# Fitting a nanobody to a Toprim domain protein

How can a binder grip a surface where greasy and charged groups lie side by side? This site, on a Toprim domain-containing protein from Candidatus Thermoplasmatota, places a loop bearing proline and aromatic residues beside a helix rich in charges. Burying carbon generally helps association, whereas burying a charge without a partner carries a cost.

Target sequence: MERQELLEALGKGLREVDAVVVEGARDEEALRSLFPWVNVVRLNTGRDMVSLAEELSSLYARILVLTDFDRKGRILGRRLSHLLRSMGVAVDDALRREFASLGLVHVEELPAVIERITTQ

Starting nanobody: QVQLQESGGGLVQAGGSLRLSCAASGSTSSIVYMGWYRQAPGKEREQVAGINYRGNTNYADSVKGRFTISRDNDTVYLQMNSLKPEDTAVYYCAAIDFEEWLKNGALAYWGQGTQVTVSS

Folding the sequences together gives this model.
Amino acid sequence: MERQELLEALGKGLREVDAVVVEGARDEEALRSLFPWVNVVRLNTGRDMVSLAEELSSLYARILVLTDFDRKGRILGRRLSHLLRSMGVAVDDALRREFASLGLVHVEELPAVIERITTQ
Amino acid sequence: QVQLQESGGGLVQAGGSLRLSCAASGSTSSIVYMGWYRQAPGKEREQVAGINYRGNTNYADSVKGRFTISRDNDTVYLQMNSLKPEDTAVYYCAAIDFEEWLKNGALAYWGQGTQVTVSS
């Protein structure tokens, strides 16, 4: 797959969500290096998850939960997704699966993963 | 197809304030992101603040609480308060047009830069 075609597909999906929740600063930096217009929110800010979900639900209707794809990140993602849905937020599972399909484990690795799978 | 014109730079004492403006002209209807970047001599260009088409803002940690980005139509402003000598740099406005991004990837239009000098 050509790099531009992949970025176009992901970018179109990202345009459709109101915010993307990532775990930390390096994840945000990685995502913004590819998609500067995306509204990124960090999970790891010292706030409890319920308070964060309440704030997000007051601001946004559709959210991508883009925590890491290892066991810990999947658990965090499921917990946040459950809370957001209970508060009326549409959680974009399909877009998360698109990122997973790249073989992505840690979100901070996204630029390197894209380069690897598109350069052969 | 997008031209960016920065203004508002200058010399100011530490603790002072400046307000930068960036007016976008040309084919502006698909702009999804406008931001401010800065480059001090001998340093890499770094992101300072950005605002997307939904009005979501982001800030570098070094300026958070002191700088405020805002937008009125196709003009973006950076209010810089509590300025420090470390803020001395050339400040560049940048914009991302989504249609152009789809064609060519992470391209940005750049302004010519405006000098900000903070004396102690």

All structures and binding outcomes here are computed by a predictive model, and none is measured experimentally. Numbering is sequential along each chain and follows no antibody scheme. Substitutions are always in the binder, and target residues are labelled as such. Each candidate is compared with the parent sequence, the best design so far, which changes only where stated.

## K103G

Does removing this CDR3 lysine side chain matter?

Prediction: K103G is predicted to be tolerated. Both lysine and glycine only graze target Q4, suggesting that the side chain contributes little.

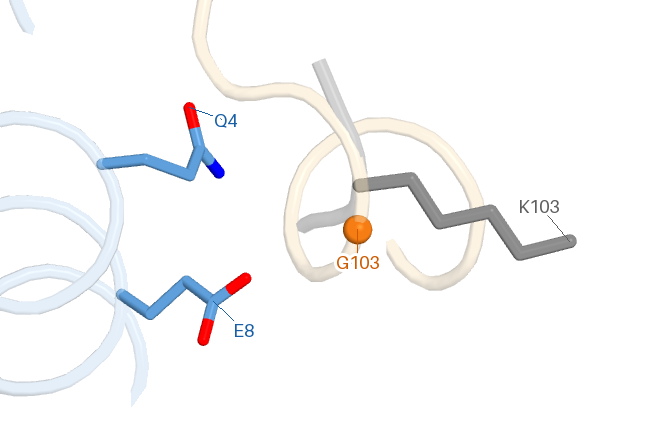
K103G near target Q4 and E8, with the old side chain gray, the new orange and target residues blue. Dashes in these pictures mark polar contacts in a single prediction; the text follows the consensus of the predictions, so the two can differ.

## Y33F and R54I

What if CDR1 loses a hydroxyl and CDR2 a charge?

Prediction: With Y33F and R54I, predicted binding is essentially unchanged. F33 still lies against target P36 and W37. Position 54 trades its salt bridge with target D18 for contact with target N39, to which binder N56 gains a possibly compensating hydrogen bond.

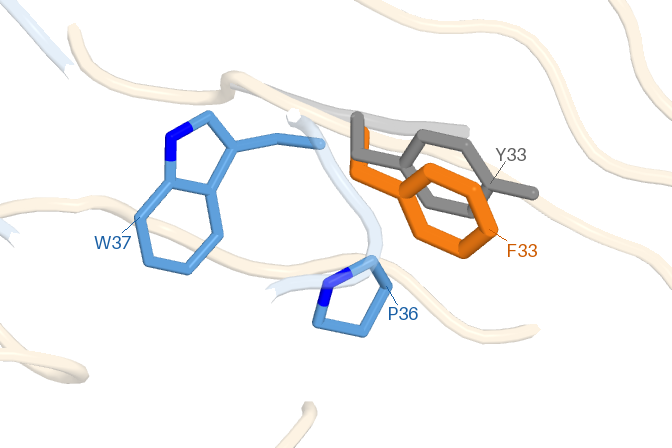
Y33F beside target P36 and W37.

## Y53W and R54K

How does CDR2 fare with a larger ring and a different cation?

Prediction: Y53W with R54K is predicted to improve binding, and both enter the parent sequence. W53 gives up tyrosine's hydrogen bonds to target R15 but rests against both that arginine and target W37. K54 preserves the salt bridge to target D18. Broader packing may explain the gain, though neither substitution is tested alone.

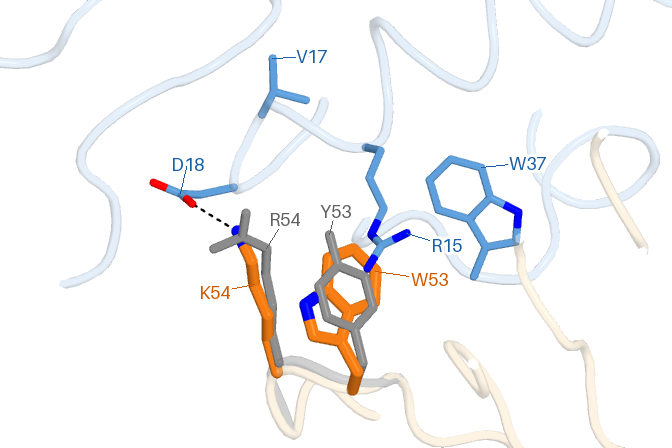
Y53W and R54K with target R15, V17, D18 and W37.

## Y33W and N104L

What comes of tryptophan in CDR1 and leucine in CDR3?

Prediction: The calculation favors Y33W with N104L, and both are carried forward. W33 keeps the packing against target P36 and W37 and adds a hydrogen bond to the proline's backbone. L104, like asparagine, merely brushes target Q4. Binder I96 and F98 gain contact with target W37 and G11, respectively, while binder W101 loses its backbone hydrogen bond to target Q4. W33 seems the likelier contributor, but is not isolated.

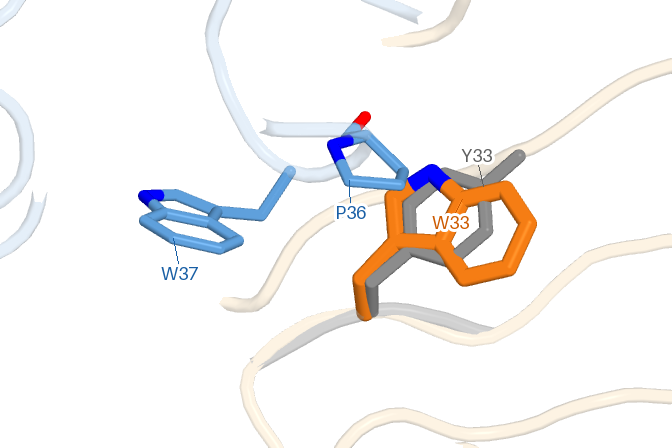
Y33W beside target P36 and W37.

## N52Y

What happens when a small CDR2 amide becomes aromatic?

Prediction: N52Y is predicted to bind far worse. Asparagine's hydrogen bond to the backbone of target W37 disappears, although tyrosine bonds to target R32 and touches target W37, V38 and N39. Binder W33 loses target P36 and binder W53 loses target R15, so the ring probably displaces its neighbors.

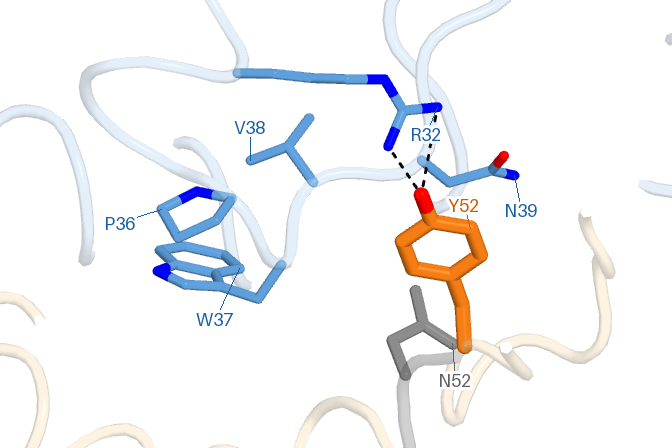
N52Y among target R32, P36, W37, V38 and N39.

## L102Q and K103I

Does it matter which of these CDR3 neighbors is polar?

Prediction: L102Q with K103I is predicted to impair binding. Leucine lies against target E8 and K12, whereas glutamine keeps the former and the backbone bond to target Q4. I103 remains peripheral. Binder W101 gains contacts, but binder F98 loses target G11. Leucine may better suit the carbon stems of the charged helix residues.

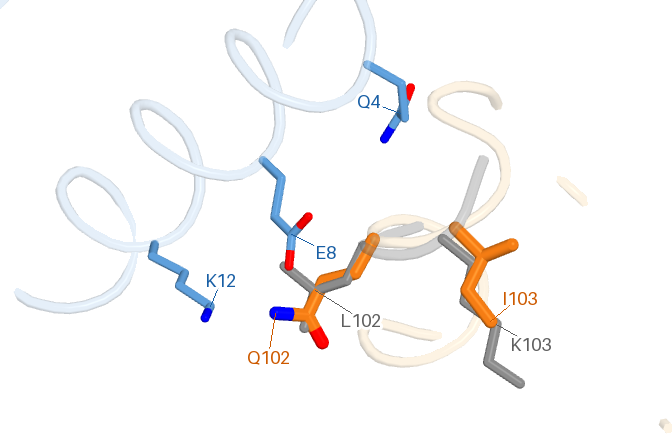
L102Q and K103I with target Q4, E8 and K12.

## I96L and L102F

How does CDR3 respond to reshaped hydrophobic side chains?

Prediction: I96L with L102F is disfavored by the calculation. Position 96 still meets target P36 and W37, and position 102 still meets target Q4, E8 and K12. The contacts do not explain the decline.

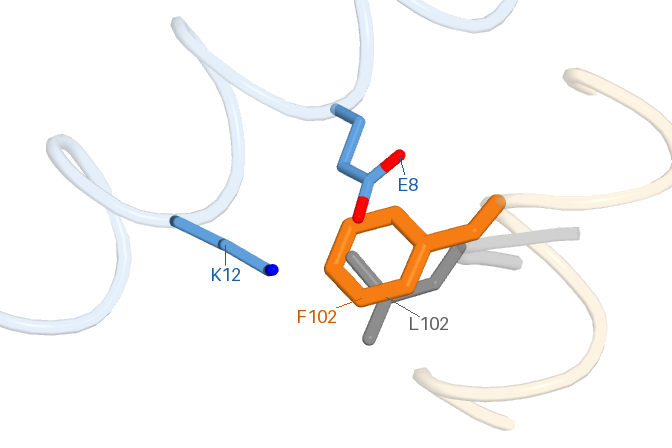
L102F beside target E8 and K12.

## F98I and L104V

What do smaller, branched side chains do in CDR3?

Prediction: F98I with L104V is predicted to be severely damaging. F98 spans target G11, K12, R15 and W37, while isoleucine reaches only the arginine and tryptophan. Binder W53 also loses target W37, and binder L102 its bond to target Q4. Since position 104 stays marginal, the missing ring is the likelier cause.

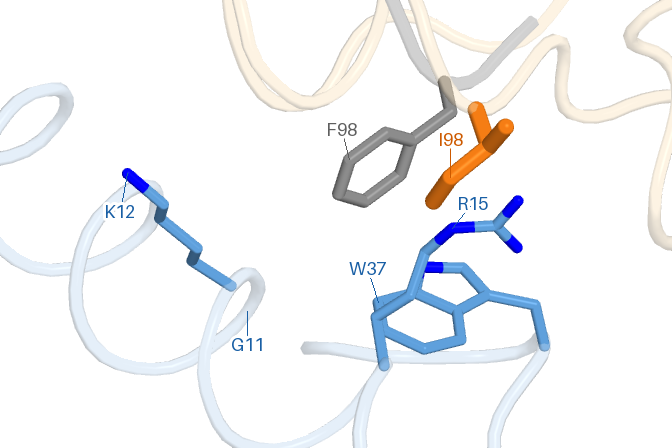
F98I among target G11, K12, R15 and W37.

## L102R and G105F

What follows from adding a charge and a ring to CDR3?

Prediction: Predicted binding is reduced by L102R with G105F. Arginine forms a salt bridge with target E8 but loses leucine's backbone bond to target Q4 and sits near the positive target K12, where repulsion may offset the attraction. Position 105 shifts from grazing target Q4 to grazing target R3.

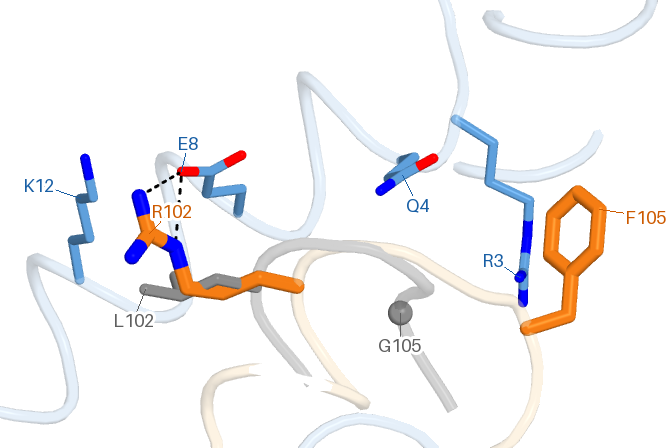
L102R and G105F with target R3, Q4, E8 and K12.

## L102M and G105S

How do methionine and serine fare at the same positions?

Prediction: L102M with G105S is predicted to bind about equally well. Methionine, flexible and nonpolar, reproduces leucine's contacts with target Q4, E8 and K12. Serine adds a hydrogen bond to target Q4 without evident net benefit.

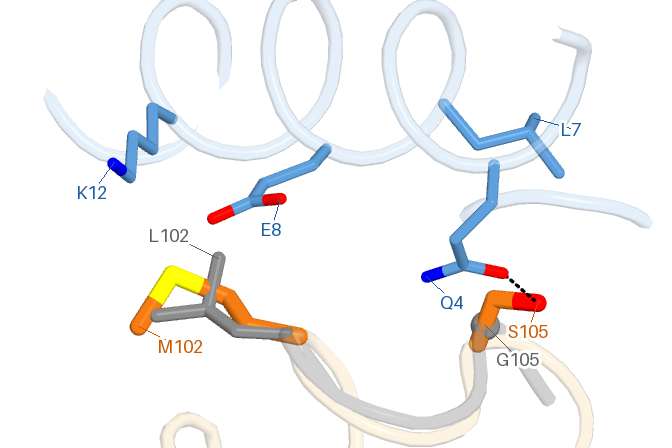
L102M and G105S with target Q4, L7, E8 and K12.

## V32I and F98R

What if a CDR1 valine grows while a CDR3 ring becomes a cation?

Prediction: V32I with F98R is predicted to bind worse. I32 keeps target W37 but loses target R15. R98 retains only target R15, and binder L102 loses target K12. Arginine plausibly makes a poor replacement for a ring beside these positive residues.

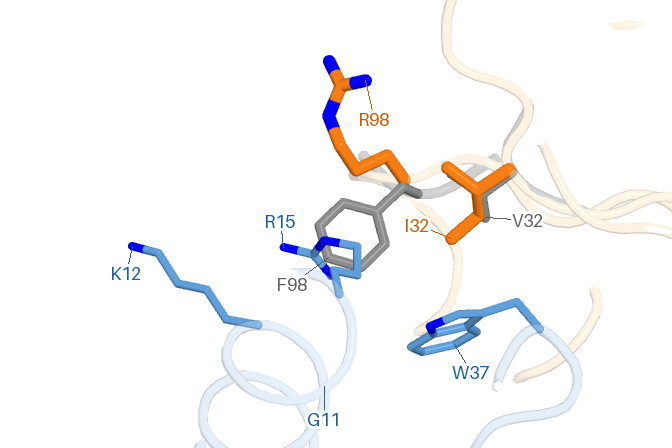
F98R and V32I with target G11, K12, R15 and W37.

## L102F

What does phenylalanine at 102 do alone?

Prediction: L102F is predicted to be damaging. The backbone bond to target Q4 and packing against target E8 persist, but contact with target K12 is lost here. A rigid ring may fit this helix surface less well than leucine.

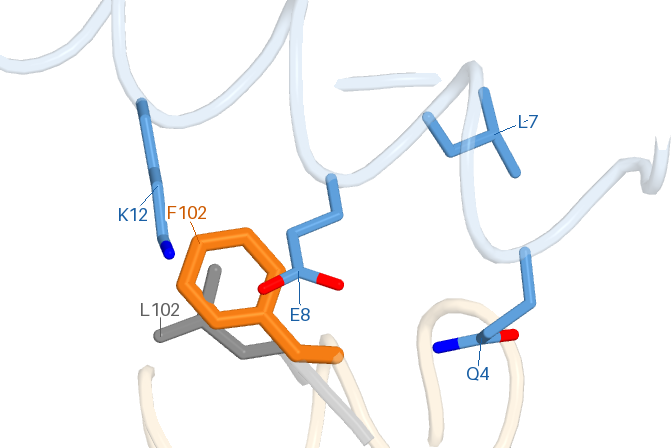
L102F with target Q4, L7, E8 and K12.

## K54Q

How much does this CDR2 charge matter?

Prediction: K54Q leaves predicted binding about the same. The salt bridge to target D18 gives way to a glancing contact. As with R54I, the bridge appears dispensable, perhaps because water competes for these charges.

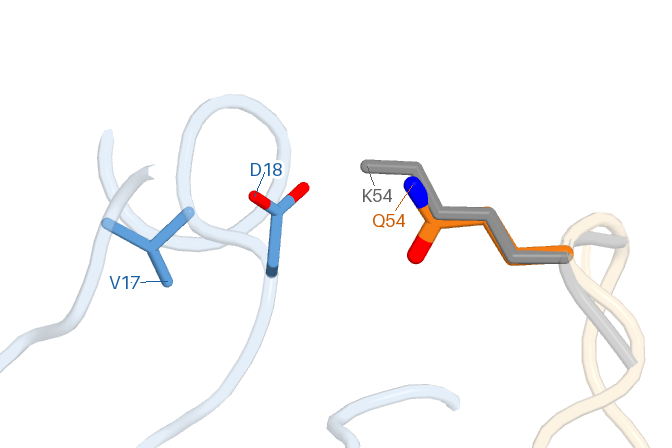
K54Q beside target V17 and D18.

## F98R and G105S

What happens when arginine at 98 accompanies serine at 105?

Prediction: F98R with G105S is strongly disfavored by the calculation. R98 again touches only target R15, and S105 just skims target R3. Binder V32 loses target W37, and binder L102 its bond to target Q4. Serine's earlier tolerance alongside L102M points toward arginine as the cause.

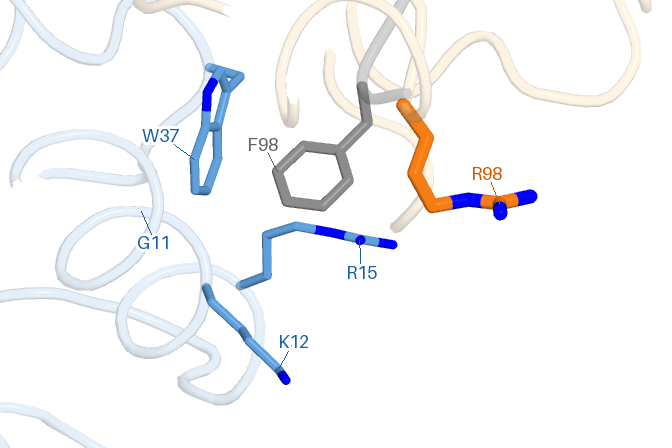
F98R among target G11, K12, R15 and W37.

## L102H and L104S

What if both CDR3 leucines turn polar?

Prediction: Predicted binding is sharply reduced by L102H with L104S. Histidine keeps target Q4 and E8 but loses target K12. Binder S104 and K103 gain backbone hydrogen bonds to target Q4, which apparently cannot make up for lost nonpolar packing.

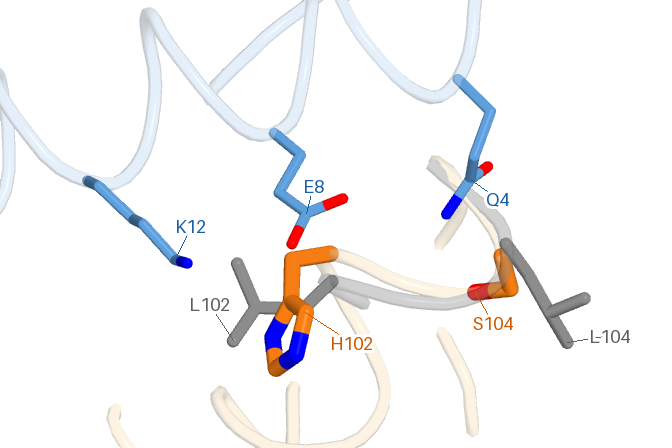
L102H and L104S with target Q4, E8 and K12.

## N52Q and N56D

How does CDR2 take a longer amide and a new acid?

Prediction: N52Q with N56D is predicted to impair binding greatly. Q52 keeps the hydrogen bond to the backbone of target W37, but its packing moves to target N39, which position 56 still touches. Binder W53 loses target R15 and W37, and binder F98 loses target K12. Extra length may disturb the fit, though the new charge could also contribute.

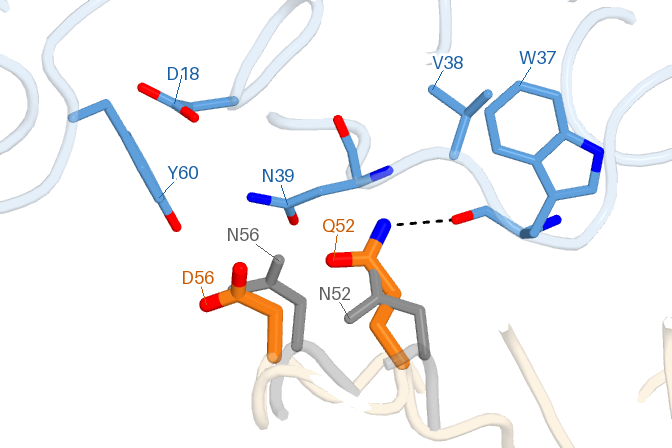
N52Q and N56D with target D18, W37, V38, N39 and Y60.

## F98Y and G105M

What do a ring hydroxyl and a methionine bring to CDR3?

Prediction: The candidate with F98Y and G105M is predicted to bind worse. Tyrosine bonds to the backbone of target K12 but stops packing against target G11 and K12, while M105 reaches target L7. Binder W101 gains a bond to the backbone of target L34 but loses target G11, and binder L102 loses target K12. The new contacts seem not to repay the lost helix packing.

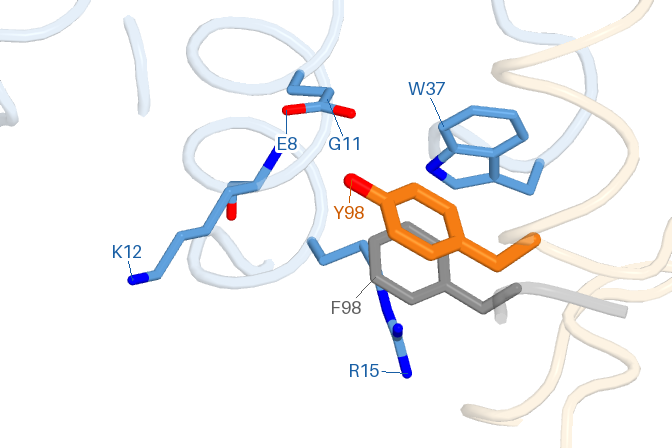
F98Y among target E8, G11, K12, R15 and W37.

## F98W

How does a fused ring fare at 98?

Prediction: F98W is predicted to be advantageous and joins the parent sequence. Tryptophan keeps target K12, R15 and W37, though it loses target G11. Its broader face may cover these side chains more fully, but the contacts alone do not establish why it helps.

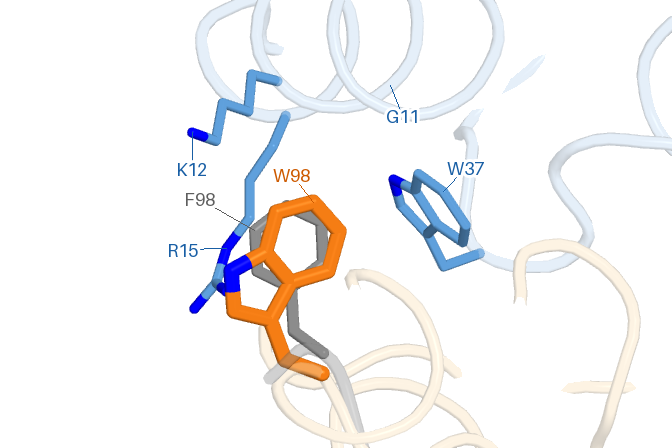
F98W among target G11, K12, R15 and W37.

## L102Y

With W98 in place, what does tyrosine do at 102?

Prediction: L102Y is predicted to bind much worse. Contacts with target Q4, E8 and K12 all persist, and binder W98 gains target G11. These contacts leave the drop unexplained, although it echoes the other rings tried here.

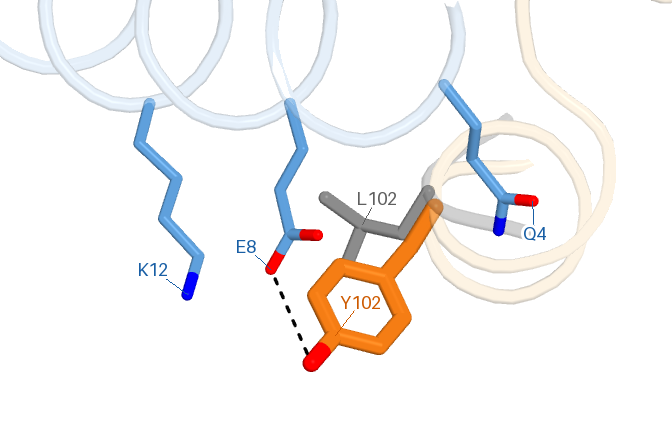
L102Y with target Q4, E8 and K12.

## What this target wants

The best design overall carries Y33W, Y53W, R54K, F98W and N104L. It is predicted to bind far better than the starting nanobody, with a confidently modelled interface.

Final sequence: QVQLQESGGGLVQAGGSLRLSCAASGSTSSIVWMGWYRQAPGKEREQVAGINWKGNTNYADSVKGRFTISRDNDTVYLQMNSLKPEDTAVYYCAAIDWEEWLKLGALAYWGQGTQVTVSS

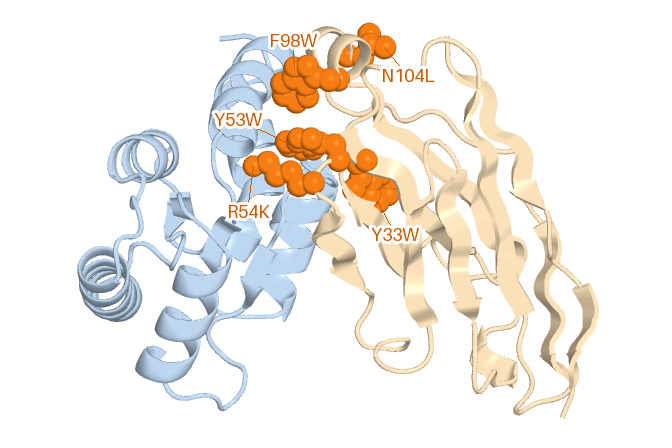
The final complex, with the target pale blue, the binder pale orange and side chains that differ from the start as orange spheres.

The predictions favor broad aromatic faces around target W37: tryptophan at binder position 33, beside target P36, and at 53 and 98, beside target R15. Only the gain at 98 is isolated. Binder W101, never varied, spans the target's helix and loop, while binder I96 adds loop packing.

They also favor compact asparagine at 52, bonded to the target backbone, and nonaromatic, nonpolar leucine or methionine at 102, against target E8 and K12. The charge at 54 and the side chain at 103 appear optional.

The calculation disfavors candidates with larger residues at 52, with isoleucine, arginine or tyrosine at 98, or with rings or polar side chains at 102. Above all, it argues against adding a hydrogen bond or salt bridge at the expense of existing packing.